Side-chain substitutions in a minibinder against a GrpB family protein

The site on this GrpB family protein from Microbacteriaceae mixes charged side chains, many of them arginines, with aliphatic and aromatic ones across helices, strands and loops. Covering such a surface displaces water, so a binder must fit its nonpolar parts while compensating the polar groups it buries.

Target sequence: MRADLGLRRGIVDIAPASDSWARAFVDVHATLASNAPASVIAIEHIGSTSVPGLDAKPILDVLIGVRSGAEMSSLDDWLIGHGMLLRGNADGIRPDRMYGYELEPMIRLANVHVLEHGDADWRRYLAFRNHLRTNPADRDAYGILKRRLAAQHPDDRLAYIDGKESFILPRRGR

Starting minibinder, 73 residues: MELELDLGGFIELDEEKAKVLKVEQSGTEYEITYELEDGTILFVAYKEDENGELHAYDAYTAEYARKKKLDFW

In silico complex, binder last:
Amino acid sequence: MRADLGLRRGIVDIAPASDSWARAFVDVHATLASNAPASVIAIEHIGSTSVPGLDAKPILDVLIGVRSGAEMSSLDDWLIGHGMLLRGNADGIRPDRMYGYELEPMIRLANVHVLEHGDADWRRYLAFRNHLRTNPADRDAYGILKRRLAAQHPDDRLAYIDGKESFILPRRGR
Amino acid sequence: MELELDLGGFIELDEEKAKVLKVEQSGTEYEITYELEDGTILFVAYKEDENGELHAYDAYTAEYARKKKLDFW
Repeated sequence: MRADLGLRRGIVDIAPASDSWARAFVDVHATLASNAPASVIAIEHIGSTSVPGLDAKPILDVLIGVRSGAEMSSLDDWLIGHGMLLRGNADGIRPDRMYGYELEPMIRLANVHVLEHGDADWRRYLAFRNHLRTNPADRDAYGILKRRLAAQHPDDRLAYIDGKESFILPRRGR
Repeated sequence: MELELDLGGFIELDEEKAKVLKVEQSGTEYEITYELEDGTILFVAYKEDENGELHAYDAYTAEYARKKKLDFW
């Protein structure tokens, strides 16, 4: 159920919205939840692929909430055992522990983010998702913005990311 | 050595001249943080093979890391 997912690293390409993204998350959730450690509180679909009708980079974003921030690395065996690659630590520069799932080297299917359940970044991820799910005008405006930025910056992900900031920050809550 | 960046493109890592700031290990996976000669902070993810040799599979700079959380929204 992942026929519409996958993007080579460094490429900014916006795919038409696809119902297969939500179905892929259902499969990912079922697989992860089947043997999740007790410290896992929630597994959420986030990012643009979690918003029906929103064109997006075809990469799934998964958010995992743990009971305590001190327990983030305790998920490593579980996630690496599911074929994920550790991509980043939570530190003063990076807010979440990150893993990647790739079909083959450099073809990213999913990003997995681990945060303490209920912290500020957890709430912001969900608030932005929920805002777009319930505000079709903003959803459509965001899709148009992302397509414009991708056309302007096809090989410059930082410029693409920078261009989204003024839309995201006021719509994700405190 | 030459590393392919997560953003695309390449960066040179001279392991003899770079300063290792941090090593973190989880099983056969490692993240090493380097300071390069020009002051660039570089995160490199490695996987250990069956012979104990580390192979880089991801690299990105601190500048990218500070901004990339907006990439996921």

All structures and changes in binding described here come from computation, not experiment. Each step modifies the working design, the best variant so far, and is compared with it.

Step 1. Ser26→Gln changes a binder strand residue that hydrogen-bonds to target Asp76, and Asp71→Asn changes a helix residue salt-bridged to target Lys57, Arg157 and Lys164. Predicted binding is reduced, and the starting design stays. No reliable bound structure emerges. Losing a charge among basic neighbours is a plausible cost, but the substitutions are not tested separately.

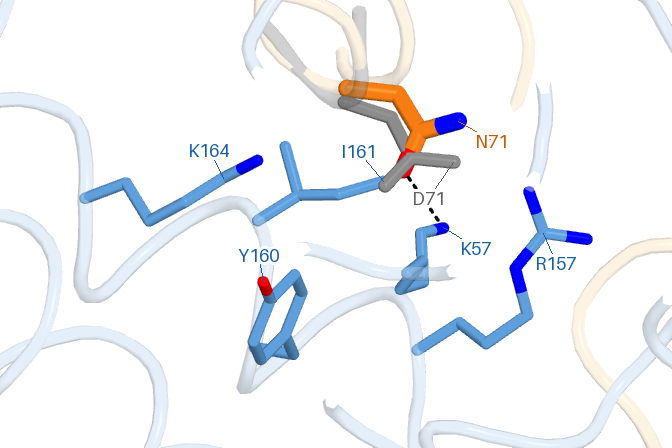
Binder Asp71→Asn, with the old side chain gray, the new one orange, and target residues including Lys57, Arg157 and Lys164 blue. Here and below, any dashes link polar atoms that lie close in one sampled model; some don't hold up in repeat predictions, and the text doesn't count them.

Step 2. Lys69→Trp replaces a helix residue that rests against target Pro95. Predicted affinity rises, and Trp69 enters the working design. The indole lies against target Ile168, Leu169 and Arg172, where its broad face probably buries more nonpolar surface than lysine can.

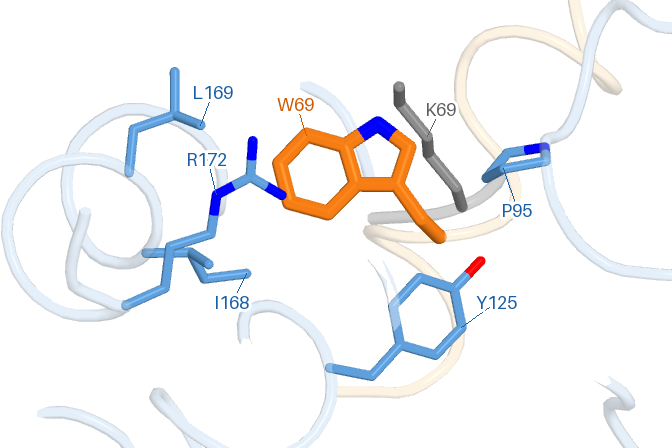
Binder Lys69→Trp with target Pro95, Ile168, Leu169 and Arg172.

Step 3. Glu63→His alters a helix position that only grazes target Leu158. Computed binding goes down, so glutamate stays. Histidine makes the same marginal contact, which leaves the result without a clear local explanation.

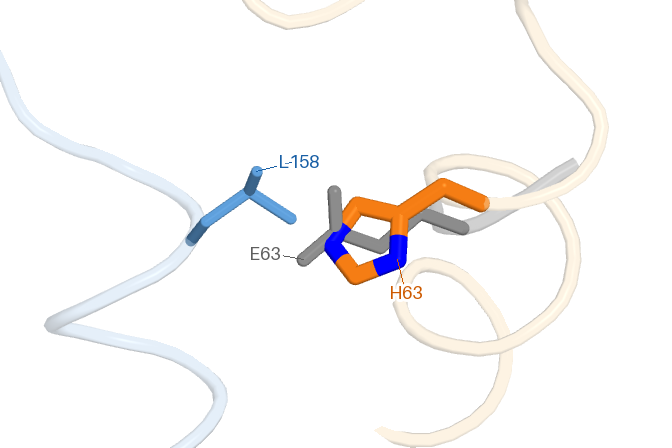
Binder Glu63→His beside target Leu158.

Step 4. Trp69→His exchanges the ring lying against target Ile168, Leu169 and Arg172. Predicted affinity falls, and tryptophan is retained. Histidine hydrogen-bonds to Arg172 but loses the aliphatic neighbours, suggesting that nonpolar coverage is worth more here than that polar link.

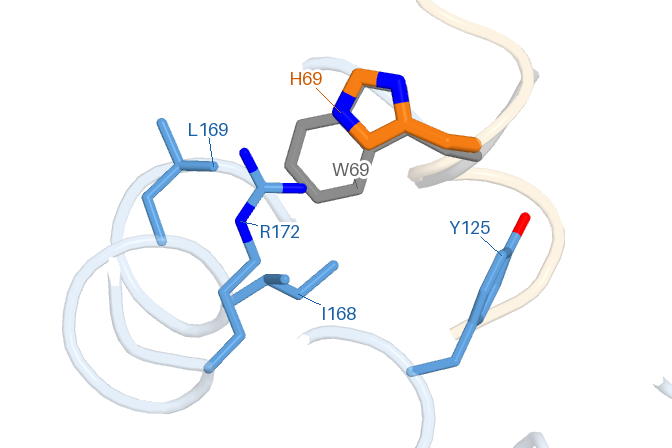
Binder Trp69→His with target Tyr125, Ile168, Leu169 and Arg172.

Step 5. Ala45→Lys changes a strand residue in faint contact with target Leu86. Predicted binding is reduced, and alanine remains. Lysine reaches the Leu86 backbone and target Arg87, but binder Ser26 loses target Asp76 and binder Glu29 loses target Ile80. Accommodating the long chain may displace the neighbouring strands.

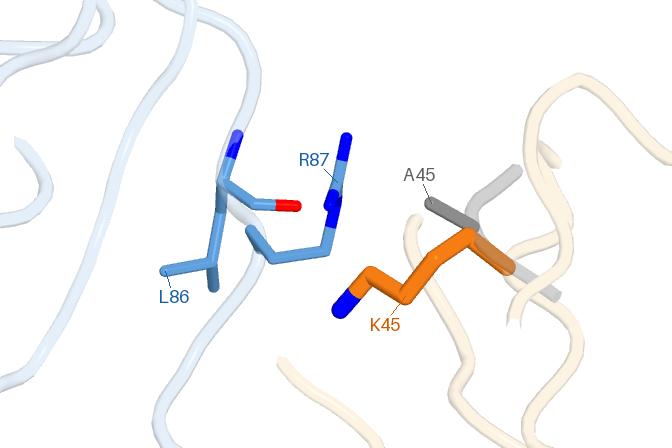
Binder Ala45→Lys near target Leu86 and Arg87.

Step 6. Glu4→Gln neutralizes a first-strand residue that leans on target Met106. Predicted binding is essentially unchanged, and the working design keeps Glu4. Glutamine preserves the contact, so the charge seems to matter little.

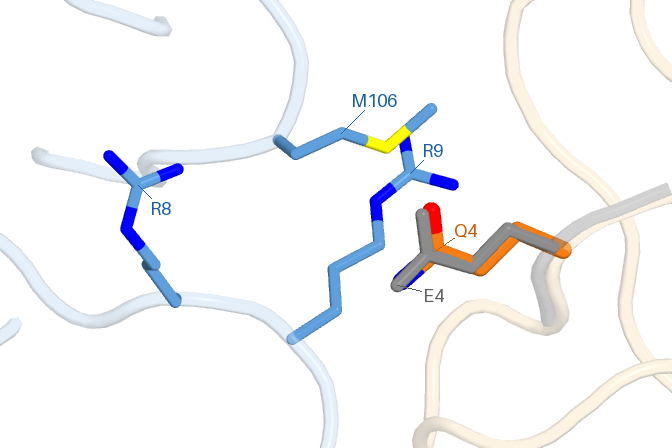
Binder Glu4→Gln with target Arg8, Arg9 and Met106.

Step 7. Ala62→Asp and Ala65→His alter helix residues by target Ile93, which Ala62 brushes and Ala65 sits against. Computed binding goes down sharply, and neither is kept. The complex cannot be modelled with confidence. Crowding against the target loop is possible, although neither substitution can be blamed alone.

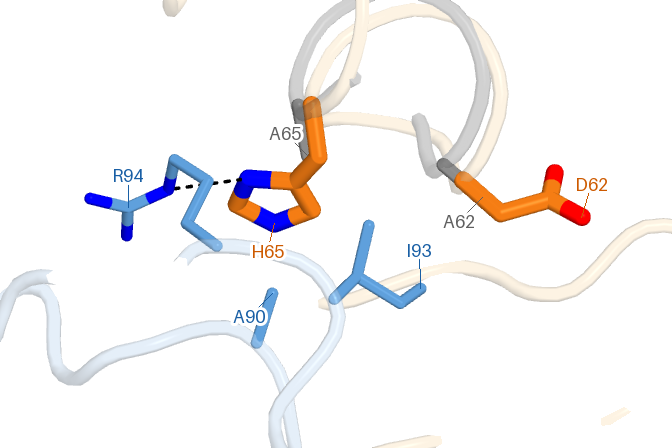
Binder Ala65→His and Ala62→Asp with target Ala90, Ile93 and Arg94.

Step 8. Phe72→Gln replaces a ring at the helix end that contacts target Asp61, Met98, His113 and Tyr125, while its backbone hydrogen-bonds to target Ser48. Predicted affinity falls, so Phe72 stays. Glutamine retains only Asp61 and His113. A polar amide probably fills this partly hydrophobic space less well.

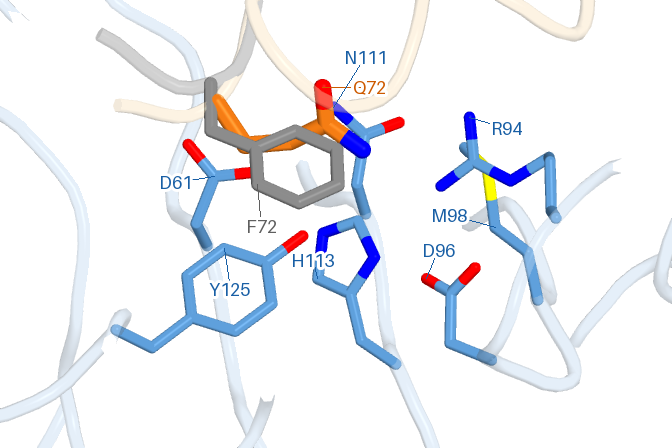
Binder Phe72→Gln among target Asp61, Met98, His113 and Tyr125.

Step 9. Phe43→Val changes a strand residue covering target Ala90, Asp91 and Ile93. Predicted binding is reduced, and the substitution is dropped. Valine makes no consistent contact with the target, presumably because it is too short to reach this loop.

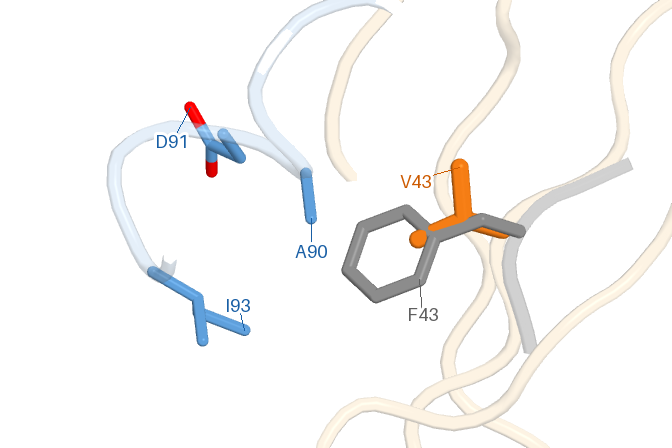
Binder Phe43→Val with target Ala90, Asp91 and Ile93.

Step 10. Ala62→Glu revisits the helix position that skims target Ile93. Computed binding holds about level, and alanine is kept. Glutamate settles against Ile93 without evident benefit. Its tolerance suggests that negative charge at this position is not enough to explain step 7.

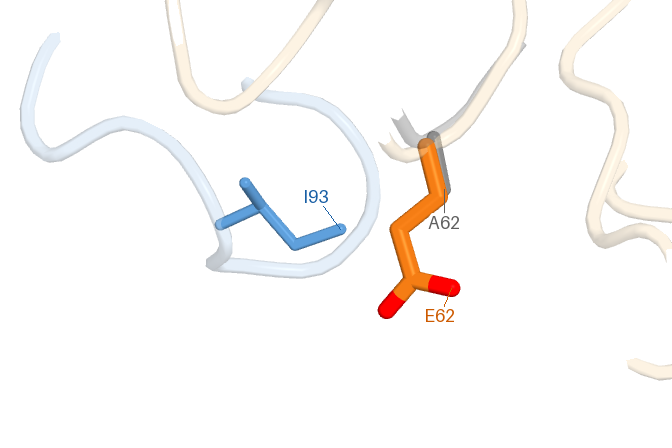
Binder Ala62→Glu beside target Ile93.

Step 11. Phe43→Tyr and Phe72→Ile change both the ring on target Ala90, Asp91 and Ile93 and the ring among target Asp61, Met98, His113 and Tyr125. Predicted affinity is about the same, leaving the working design as it is. Tyr43 hydrogen-bonds to the Ala90 backbone, while Ile72 keeps most of the old neighbours and meets target Ile46. Both may be acceptable, though opposing effects could cancel.

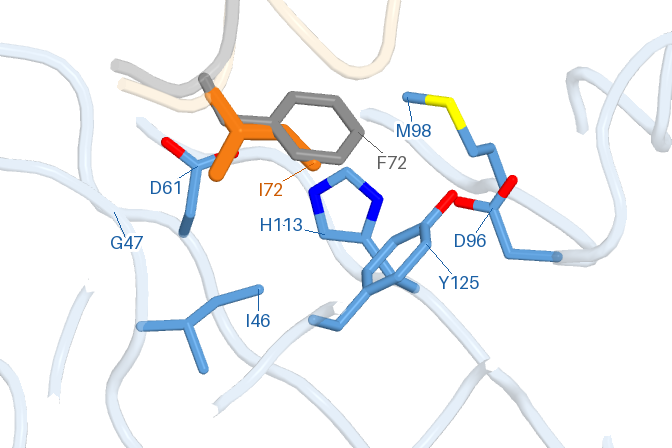
Binder Phe72→Ile among target Ile46, Asp61, His113 and Tyr125.

Step 12. Glu31→Trp replaces a strand residue lightly touching target Arg87, Gly88, Ala90 and Asp91. Computed binding goes down, and tryptophan is set aside. It contacts target Leu86 and hydrogen-bonds to its backbone, yet the binder's contacts with target Asp76 and Ile80 suffer as in step 5. Again, added bulk may shift the sheet.

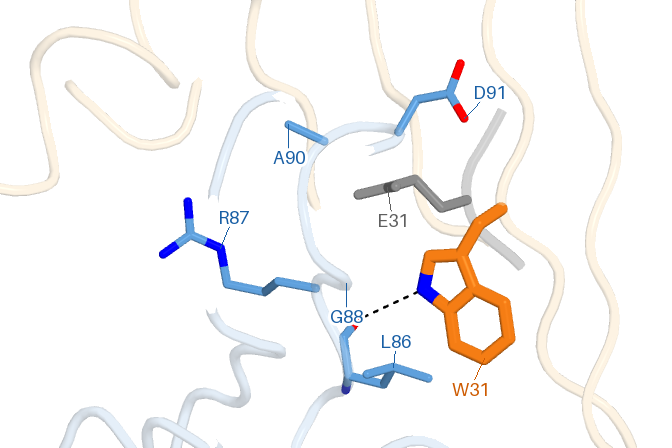
Binder Glu31→Trp with target Leu86, Arg87, Gly88, Ala90 and Asp91.

Step 13. Glu31→Val changes that same lightly engaged residue, and Phe72→Met replaces the ring beside target Asp61, Met98, His113 and Tyr125. Predicted binding is improved, and both are carried forward. Val31 fits against target Leu86 and Arg87, and Met72 against His113 and Tyr125. A compact nonpolar group may suit the sheet and a flexible one the helix end, but their contributions cannot be separated.

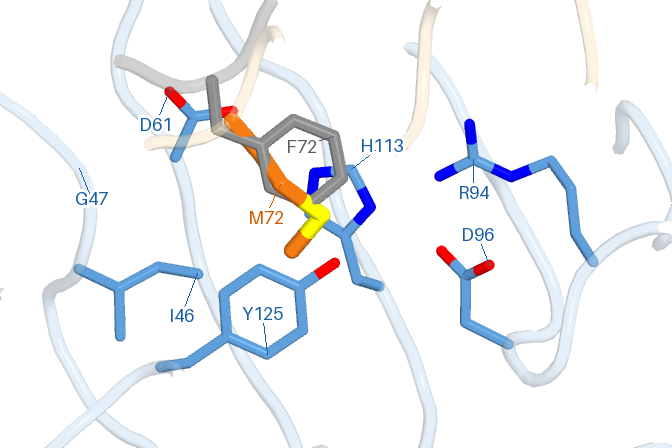
Binder Phe72→Met among target Ile46, Asp61, His113 and Tyr125.

Step 14. Glu29→Gln alters a strand residue that touches target Ile80 and Leu86 and hydrogen-bonds to the Leu86 backbone. Computed binding goes up, and Gln29 joins the working design. It keeps that bond and adds another to the backbone of target Met84. Unlike a carboxylate, an amide can donate to a backbone carbonyl, which may explain the gain.

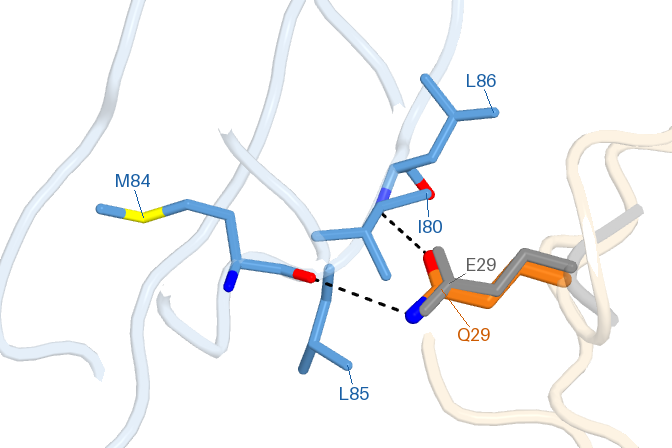
Binder Glu29→Gln with target Ile80, Met84, Leu85 and Leu86.

Step 15. Lys68→Phe replaces a helix residue lying along target Arg94 and near target Arg87. Predicted affinity rises, so Phe68 is adopted. The ring nestles against Arg87 and target Met98, probably relieving repulsion between positive charges while adding nonpolar contact.

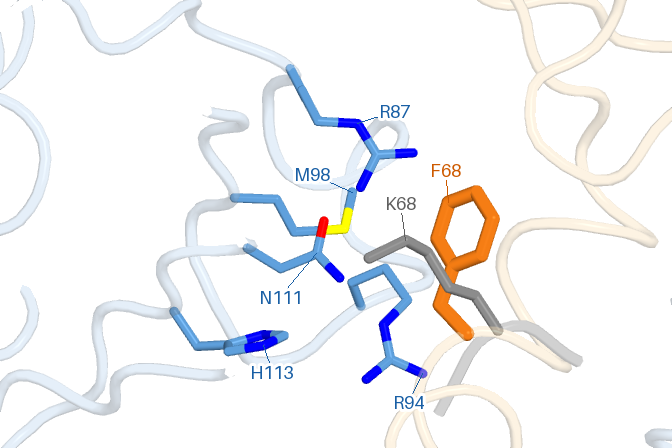
Binder Lys68→Phe with target Arg87, Arg94 and Met98.

Step 16. Lys22→Arg exchanges a strand residue salt-bridged to target Asp91. Predicted binding is practically unchanged, and lysine stays. Arginine forms the same bridge, so either positive group appears to serve.

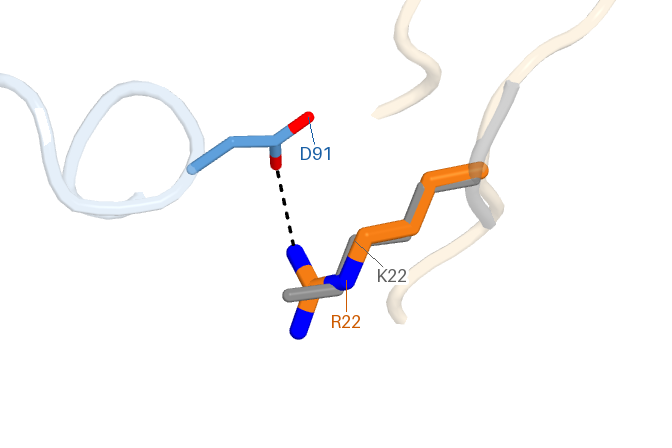
Binder Lys22→Arg beside target Asp91.

Step 17. Ala65→Glu changes a helix residue that now touches target Arg94 and hydrogen-bonds to it through the binder backbone. Predicted affinity falls, and Ala65 remains. Glutamate gains salt bridges to target Arg87 and Arg94, but binder Tyr60 loses target Ala90 and Met98. The new ion pairs may not repay the disturbed packing and the cost of dehydrating a charge.

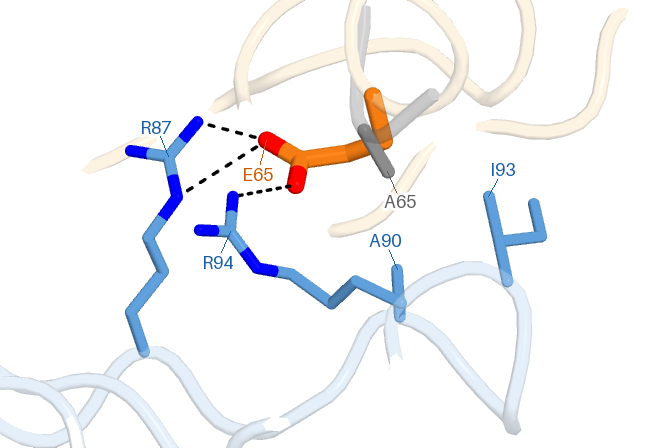
Binder Ala65→Glu with target Arg87, Ala90, Ile93 and Arg94.

Step 18. Tyr57→Phe and Tyr60→Ile alter the binder's last strand. Tyr57 contacts target Leu85 and hydrogen-bonds to the target backbone at Leu86, while Tyr60 bonds to it at Arg87 and touches target Ala90 and Met98. Computed binding goes down, and both tyrosines stay. Phe57 keeps Leu85 but lacks the Leu86 bond, and Ile60 finds no lasting partner. The missing hydroxyls may matter, though the loss cannot be assigned to either position.

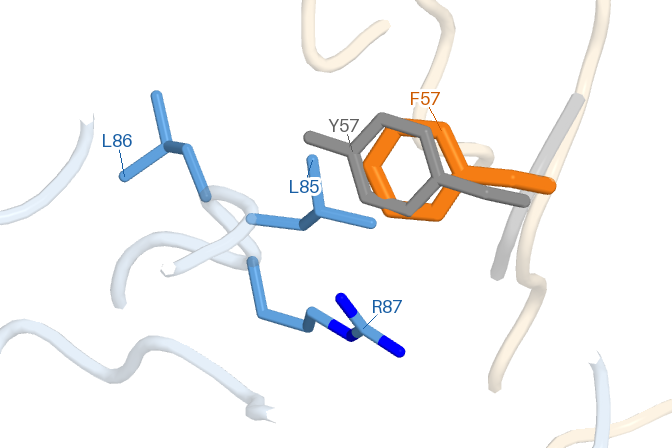
Binder Tyr57→Phe with target Leu85, Leu86 and Arg87.

The best design overall is the one from step 15, carrying Glu29→Gln, Glu31→Val, Lys68→Phe, Lys69→Trp and Phe72→Met. Its predicted binding is greatly improved over the start, and its interface is modelled with confidence.

Final sequence: MELELDLGGFIELDEEKAKVLKVEQSGTQYVITYELEDGTILFVAYKEDENGELHAYDAYTAEYARKFWLDMW

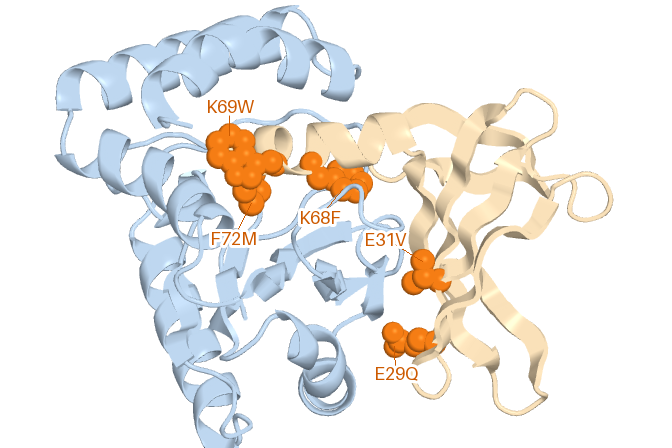
The whole final complex, with the target pale blue, the binder pale orange and side chains that differ from the start as orange spheres.

On the binder's helix, the predictions favor nonpolar side chains toward the end: phenylalanine at 68 against target Arg87 and Met98, tryptophan at 69 against target Ile168 and Arg172, and a hydrophobic residue such as methionine at 72 by target His113 and Tyr125. Binder Asp71 pairs with target Lys57 and Arg157, although it is never varied alone. Binder Leu70 and Trp73 also engage the target extensively but are untested.

On the binder's sheet, the predictions favor hydrogen-bonding partners for the target backbone around Leu86 and Arg87, supplied by Gln29, Tyr57 and Tyr60. They also favor an aromatic ring at 43 to reach the target loop, and compact residues at 31 and 45, as at helix position 65.

The choices to avoid, by these predictions, are long or bulky side chains at those compact positions, a short one at 43, and polar replacements at 69 or 72. Even on this arginine-rich surface, a new salt bridge or hydrogen bond appears to be a poor trade when it costs the packing around it.